User: The target is a phage regulatory Rha family protein from an unclassified Sphingobium.

Target sequence: MPDTATLPTIWLDSRELAQRFGRRHHNLLKSIDQLLAQCPAAADHVKYSTYPAIAGLGGTRHVRHALVDRIGFTLLAITLGTTQRDIVFDLLMAFEATANPN

Starting nanobody, numbered sequentially along the chain: EVQLVESGGGLVQAGGSLRLSCAASGFTVSPEISTWYRQAPGKEREWVAAIYSGGSIDYADSVKGRFTISRDNSKNTVYLQMNSLKPEDTAVYYCNVERYLSFGILAEYWGQGTQVTVSS

Structure prediction before any mutation:
Amino acid sequence: MPDTATLPTIWLDSRELAQRFGRRHHNLLKSIDQLLAQCPAAADHVKYSTYPAIAGLGGTRHVRHALVDRIGFTLLAITLGTTQRDIVFDLLMAFEATANPN
Amino acid sequence: EVQLVESGGGLVQAGGSLRLSCAASGFTVSPEISTWYRQAPGKEREWVAAIYSGGSIDYADSVKGRFTISRDNSKNTVYLQMNSLKPEDTAVYYCNVERYLSFGILAEYWGQGTQVTVSS
């Protein structure tokens, strides 16, 4: 029986989070920054990175985004103070879909 | 089901060469980033080289000019060609793959590692 399947760590992208919660991406990033300032231990559950975006000069610019794992997302949802429970539930289930294959 | 398996490690004399492979199966979408890391005993894990889905490549300064990362999409495999090996290259080498399962959901996979030992 194959026990060698590689299980991933699931990260949710701040761009998707911003869209789902109806917030500007820049403002969602500020909420993540605020979370880390208030709870430095959460840093292990947030990744900052960049993605290429088309610049007005025809070149590529790198724009900031963040990724959160399950704990980071949970703390972010608390920080946002959202009452959109269906959205929070759906996003939490994204972490479960790959944790329970089959 | 997803599997990510490194191979190609071993014992080699200084100045020698090895080619590491990271074979992925069960993926339906190509990885956004494939990365090699290494970790020597008692040291923190160190980034080595990355290849992006758009084809751009980046190397750590300590391996630039000696190591070459490449990808064979038909085999869903990423390679690290290591030439002019030095004892300080001794480490467990890990393949790391990040891919979007859908927009906004990133899966990060780690291989189990392959040992590279460079003797003087």

Advisor: All structures and binding effects here are computed estimates that have not been tested experimentally.

User: What happens with F103Y, G104Q and L106T in the nanobody's CDR3?

Advisor: F103 rests against target E16, G104 makes a backbone hydrogen bond with target D13, and L106 pairs its backbone with target W11 while contacting target L67. The mutant is predicted to impair binding severely, so the starting sequence remains the working design. No reliable bound arrangement emerges. Glutamine may crowd the backbone pairing, or threonine may offer too little nonpolar surface, but the substitutions cannot be separated.

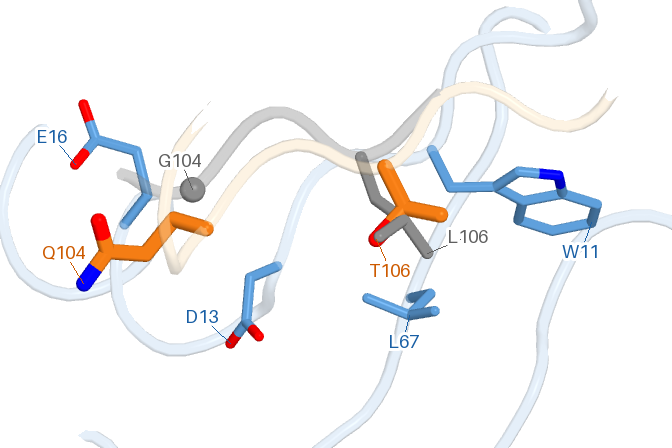
G104Q and L106T near target W11, D13, E16 and L67, with old side chains gray, new ones orange and target residues blue. Dashes in these pictures mark polar contacts in a single prediction; some don't hold up in repeat predictions, and the text doesn't count them.

User: How about I57T with I105F?

Advisor: I57 in CDR2 has no stable contact, and I105 in CDR3 lies against target L12. Predicted affinity increases, and both substitutions enter the working design. F105 reaches target I10, L12, A94, F95 and T98, while T57 makes no lasting contact. The larger ring probably fills this mostly hydrophobic patch better, outweighing the loss of binder Y100's hydrogen bond to target D13 and binder L106's contact with target L67.

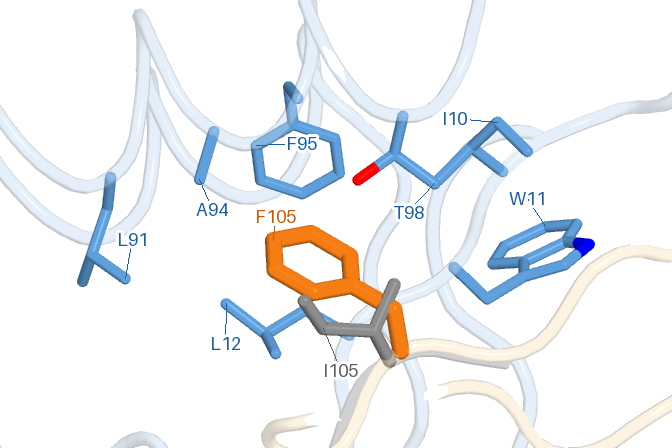
I105F among target I10, L12, A94, F95 and T98.

User: What do Y52F, F103L and L106I do together?

Advisor: Y52 in CDR2 has no consistent contact, F103 now only grazes target L12, E16 and R20, and L106 both pairs with and leans on target W11. Predicted binding is essentially unchanged, and none is kept. I106 retains the backbone bond but packs against target L67, while binder F105 loses target T98. These conservative changes seem to trade one small contact for another.

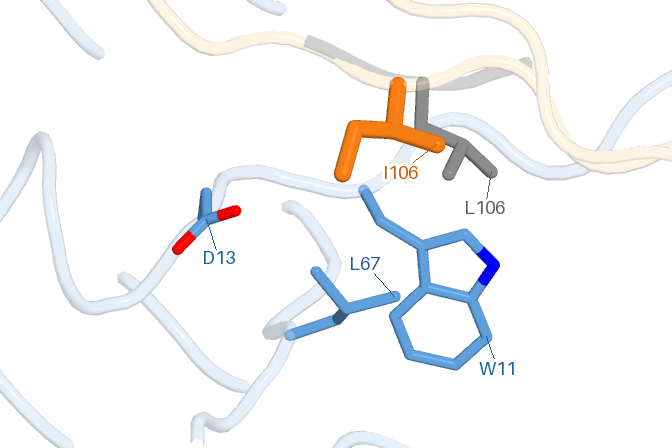
L106I beside target W11, D13 and L67.

User: And I33N with F105I?

Advisor: I33 in CDR1 does not engage the target, whereas F105 covers the patch around target L12 and F95. This mutant is a poorer predicted binder and is dropped. I105 touches only target L12, and N33 adds no contact. That supports a role for the ring, though again it is not tested alone.

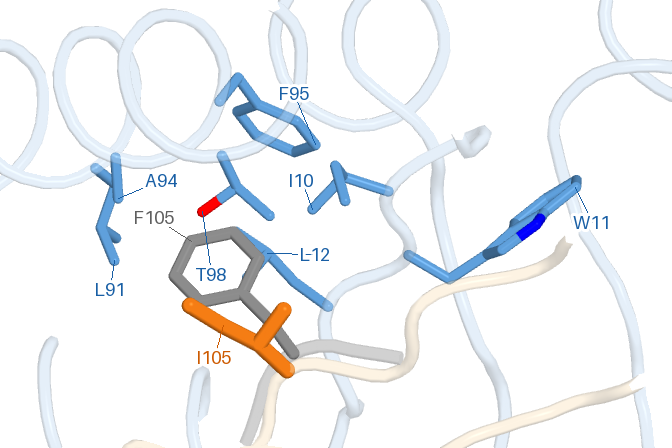
F105I facing target I10, L12, A94, F95 and T98.

User: What about E108K?

Advisor: E108 in CDR3 pairs its backbone with target T9, hydrogen-bonds to target W11 and forms a salt bridge with target K47. The result is a large predicted loss, and glutamate stays. K108 keeps the backbone pairing and lies against W11, but the hydrogen bond and salt bridge disappear, as does binder E98's bridge to K47. Placing a positive charge beside a target lysine likely disrupts the whole charged cluster.

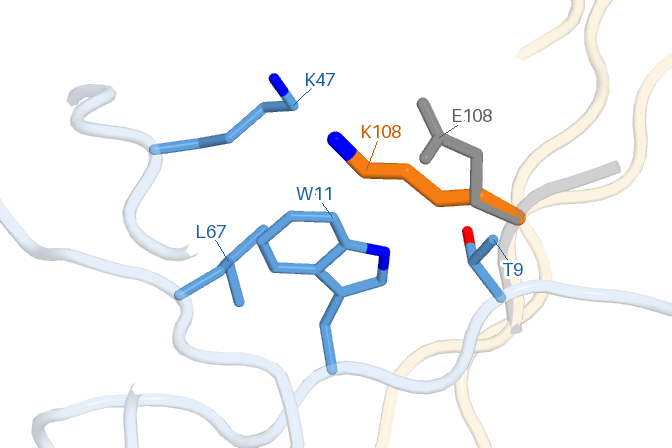
E108K near target T9, W11 and K47.

User: How does G54D with F103L fare?

Advisor: G54 in CDR2 has no stable contact, and F103 sits at the edge of the interface. The mutant is about level by the score, so it is not adopted. The nanobody shifts: D54 meets target P52, and binder Y52 engages target T50, P52 and H62. Meanwhile binder E1, V2 and L4 lose contacts with target A5 and T6, which may cancel the benefit.

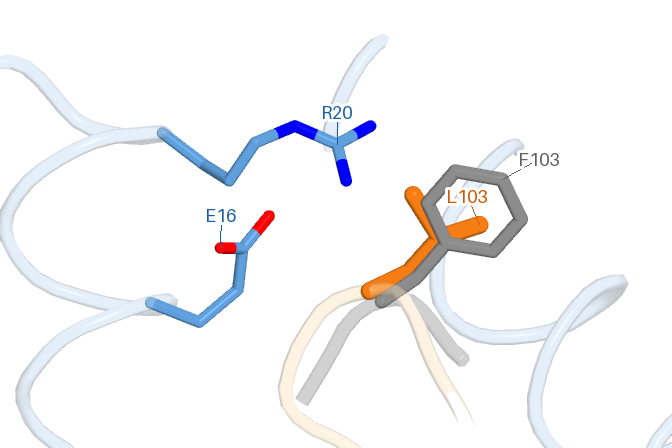
F103L near target E16 and R20.

User: What follows from E32N and Y100F?

Advisor: Neither E32 in CDR1 nor Y100 in CDR3 has a persistent contact in the working design. Predicted affinity hardly moves, and both are left out. The new residues make no stable contact either, although binder A107 settles against target P8. The charge and hydroxyl removed appear to contribute little in this design.

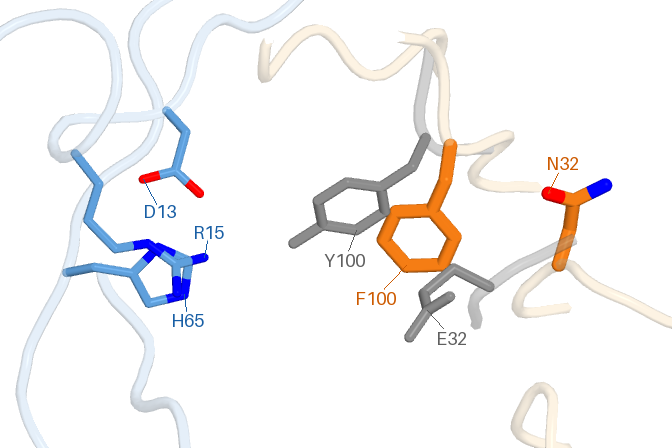
Y100F and E32N, with target D13, R15 and H65.

User: Suppose F103L, F105L and L106F are combined?

Advisor: F103 brushes the target, F105 occupies the hydrophobic patch, and L106 lies along target W11. Predicted affinity decreases sharply, and the working design stands. L105 keeps most of the patch but misses target T98. F106 retains its backbone bond and packs against target D13, while binder E1 and L4 lose contacts with target A5 and T6. Moving the ring from 105 to 106 may worsen the fit, although the contacts do not fully explain so large a drop.

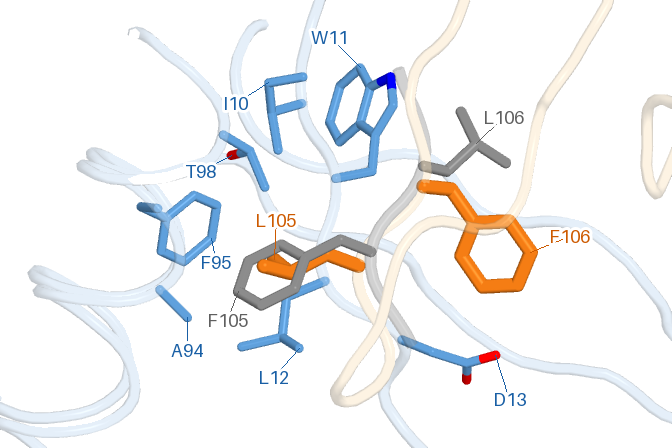
F105L and L106F with target I10, W11, L12, D13, A94, F95 and T98.

User: What does F103L do alone?

Advisor: F103 skims target L12, E16 and R20. There is no appreciable predicted change, so the working design keeps phenylalanine. L103 lightly touches target L12 and E16, suggesting that this peripheral position does not need a ring.

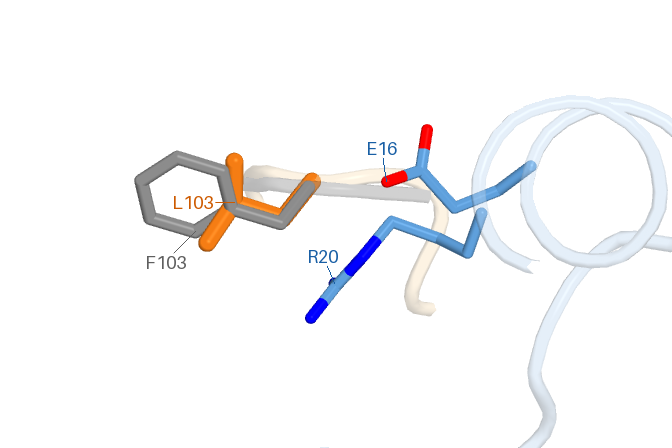
F103L beside target E16 and R20.

User: And R99V with F103L and L106I?

Advisor: R99 in CDR3 has no stable contact, F103 is peripheral, and L106 lies on target W11. The combination is predicted to improve binding, and all three join the working design. I106 keeps the backbone bond and contacts target L67, binder A107 gains target P8, and binder L4 loses its hydrogen bond to target T6. V99 makes no lasting contact. Because the other two substitutions were neutral alongside Y52F, valine may help indirectly by favoring an extended loop, but its effect is not isolated.

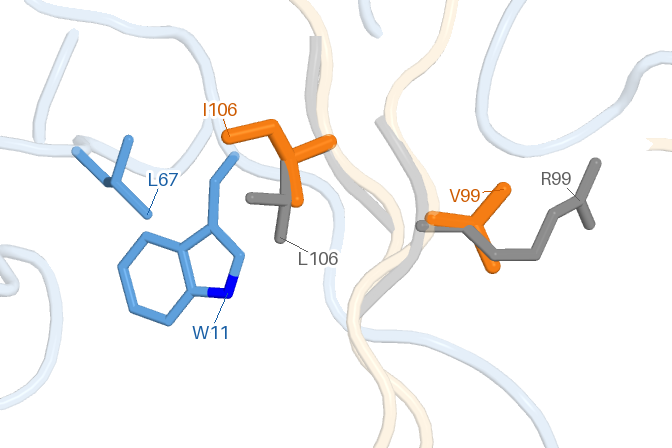
L106I and R99V, with target W11 and L67.

User: How do L101N and F105V compare?

Advisor: L101 in CDR3 only grazes target T98, and F105 spans the patch around target L12. The mutant is inferior by the score and is set aside. N101 gains a hydrogen bond to target T98 and binder L103 gains one to target R20, but V105 no longer reaches target I10 or F95. Binder G104 also loses its backbone bond with target D13. The new polar contacts apparently cannot make up for these losses.

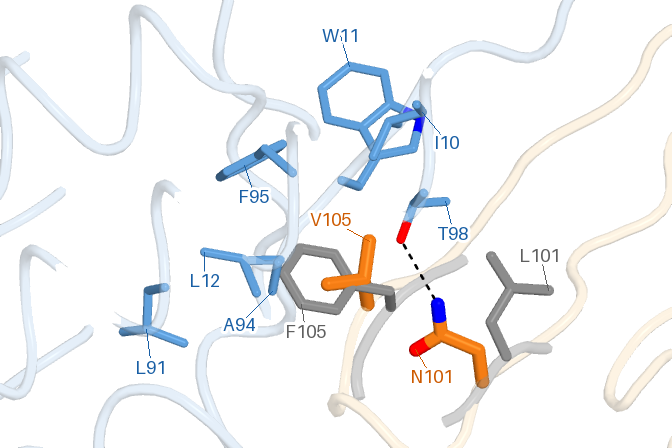
F105V and L101N, with target I10, L12, A94, F95 and T98.

User: What about I106L with Y109H?

Advisor: I106 pairs with target W11 and contacts target L67, while Y109 in CDR3 lies across target T6 and P8. Predicted affinity decreases, so neither is retained. L106 loses L67, and H109 keeps only P8. Binder V2 and A107 also lose contacts with target T6 and P8, respectively. The smaller, more polar histidine may support the target's N-terminal segment less well, though either substitution could contribute.

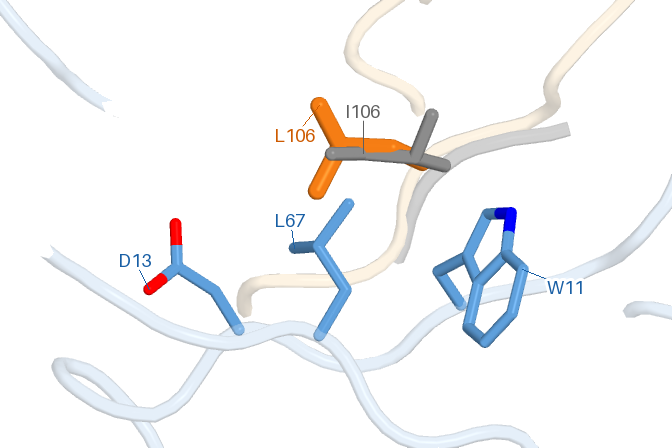
I106L next to target W11, D13 and L67.

User: What comes of L103I, A107G and E108T?

Advisor: L103 is at the rim, A107 rests on target P8, and E108 bonds with target T9, W11 and K47. This is a much poorer predicted binder, and it is discarded. I103 remains peripheral, and G107 merely brushes target P8, T9 and I10. T108 preserves the hydrogen bonds to T9 and W11 but cannot form the salt bridge. Lost charge pairing and a more flexible backbone are both plausible causes.

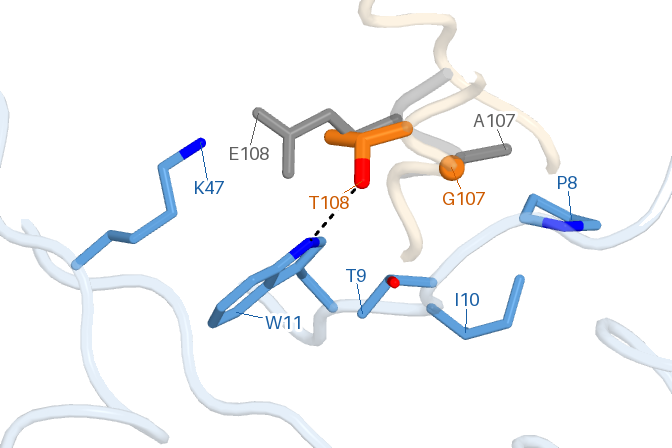
E108T and A107G along target P8, T9, I10, W11 and K47.

User: What does G54D do by itself?

Advisor: G54 still has no stable contact. The substitution brings a predicted gain and becomes part of the working design. D54 packs against target P52, binder Y52 against target T50, and binder S56 and E98 gain hydrogen bonds to target H62 and S49, respectively. Binder A107 loses target P8. The benefit probably comes from broader CDR2 contact, since D54 forms no salt bridge. It was neutral with F103L before R99V and L106I were present, so context seems to matter.

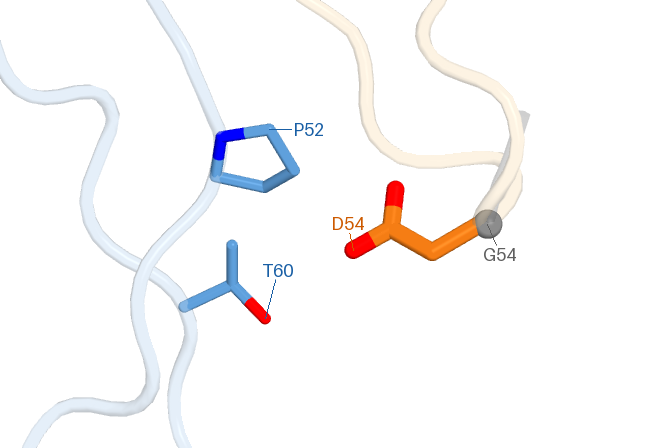
G54D near target P52 and T60, with the old binder laid onto the new pose.

User: And E98S?

Advisor: E98 in CDR3 forms a salt bridge with target K47 and a hydrogen bond with target S49. Serine is predicted to impair binding, so glutamate remains. S98 makes no stable contact, and binder Y52, I106 and E108 lose packing against target T50, D13 and K47, respectively. The short, neutral side chain presumably lacks both the reach and the charge this site favors.

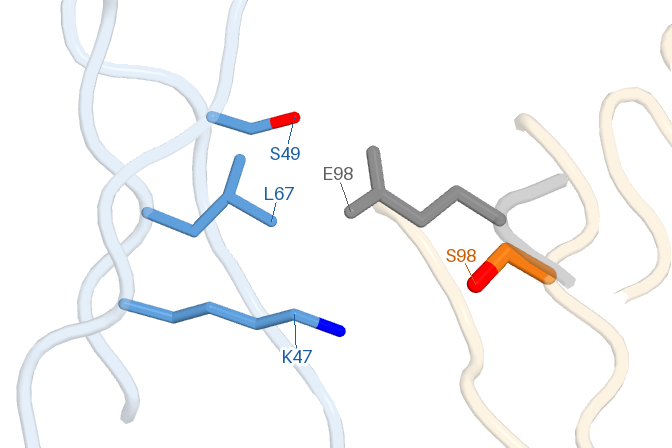
E98S near target K47, S49 and L67.

User: How about E98L, Y100F and I106V?

Advisor: E98 holds target K47 and S49, Y100 now hydrogen-bonds to target R15, and I106 contacts target D13 and L67. The outcome is a predicted loss, leaving the working design unchanged. L98 and F100 only graze the target and lose those polar bonds, while V106 keeps L67 and the backbone bond to target W11 but loses D13. Binder Y37 gains a hydrogen bond to K47, apparently too little to compensate. The result agrees with E98S, although all three may contribute.

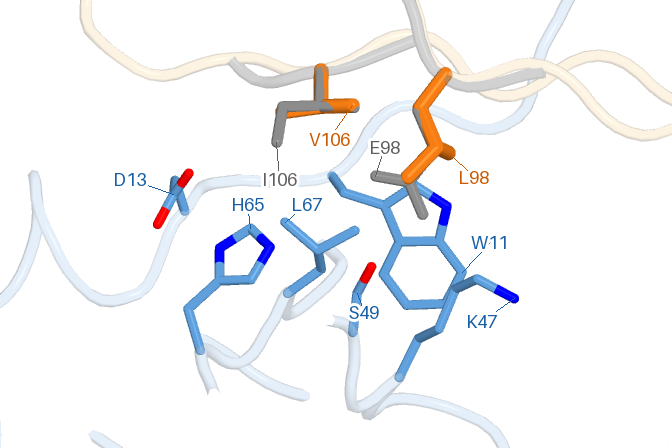
I106V and E98L with target W11, D13, K47, S49, H65 and L67.

User: Which design is best overall, and what does this target want?

Advisor: The working design carrying G54D, I57T, R99V, F103L, I105F and L106I is best. It is a much better predicted binder than the start, with a confidently modeled interface.

Final sequence: EVQLVESGGGLVQAGGSLRLSCAASGFTVSPEISTWYRQAPGKEREWVAAIYSDGSTDYADSVKGRFTISRDNSKNTVYLQMNSLKPEDTAVYYCNVEVYLSLGFIAEYWGQGTQVTVSS

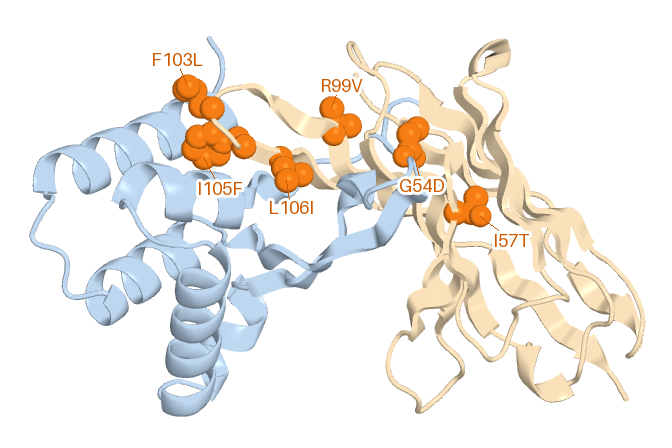
The final complex, with the target pale blue, the binder pale orange and side chains that differ from the start as orange spheres.

The predictions favor a CDR3 that runs alongside the target's strand, with binder G104, I106 and E108 making backbone hydrogen bonds to target D13, W11 and T9. They favor phenylalanine at binder 105 for the patch around target L12 and F95, an aliphatic residue at 106, and glutamates at 98 and 108 to pair with target K47. Binder Y109 and the nanobody's N-terminus hold the target segment from T4 to P8, while binder Y52, D54 and S56 extend the interface to target T50, P52 and H62. Binder 103 accepts phenylalanine or leucine.

The clearest things to avoid are a positive charge at binder 108 and removal of the acid at 98. Mutants with several substitutions also argue, less directly, against smaller aliphatic residues at 105, a ring at 106, and replacing G104, A107 or Y109.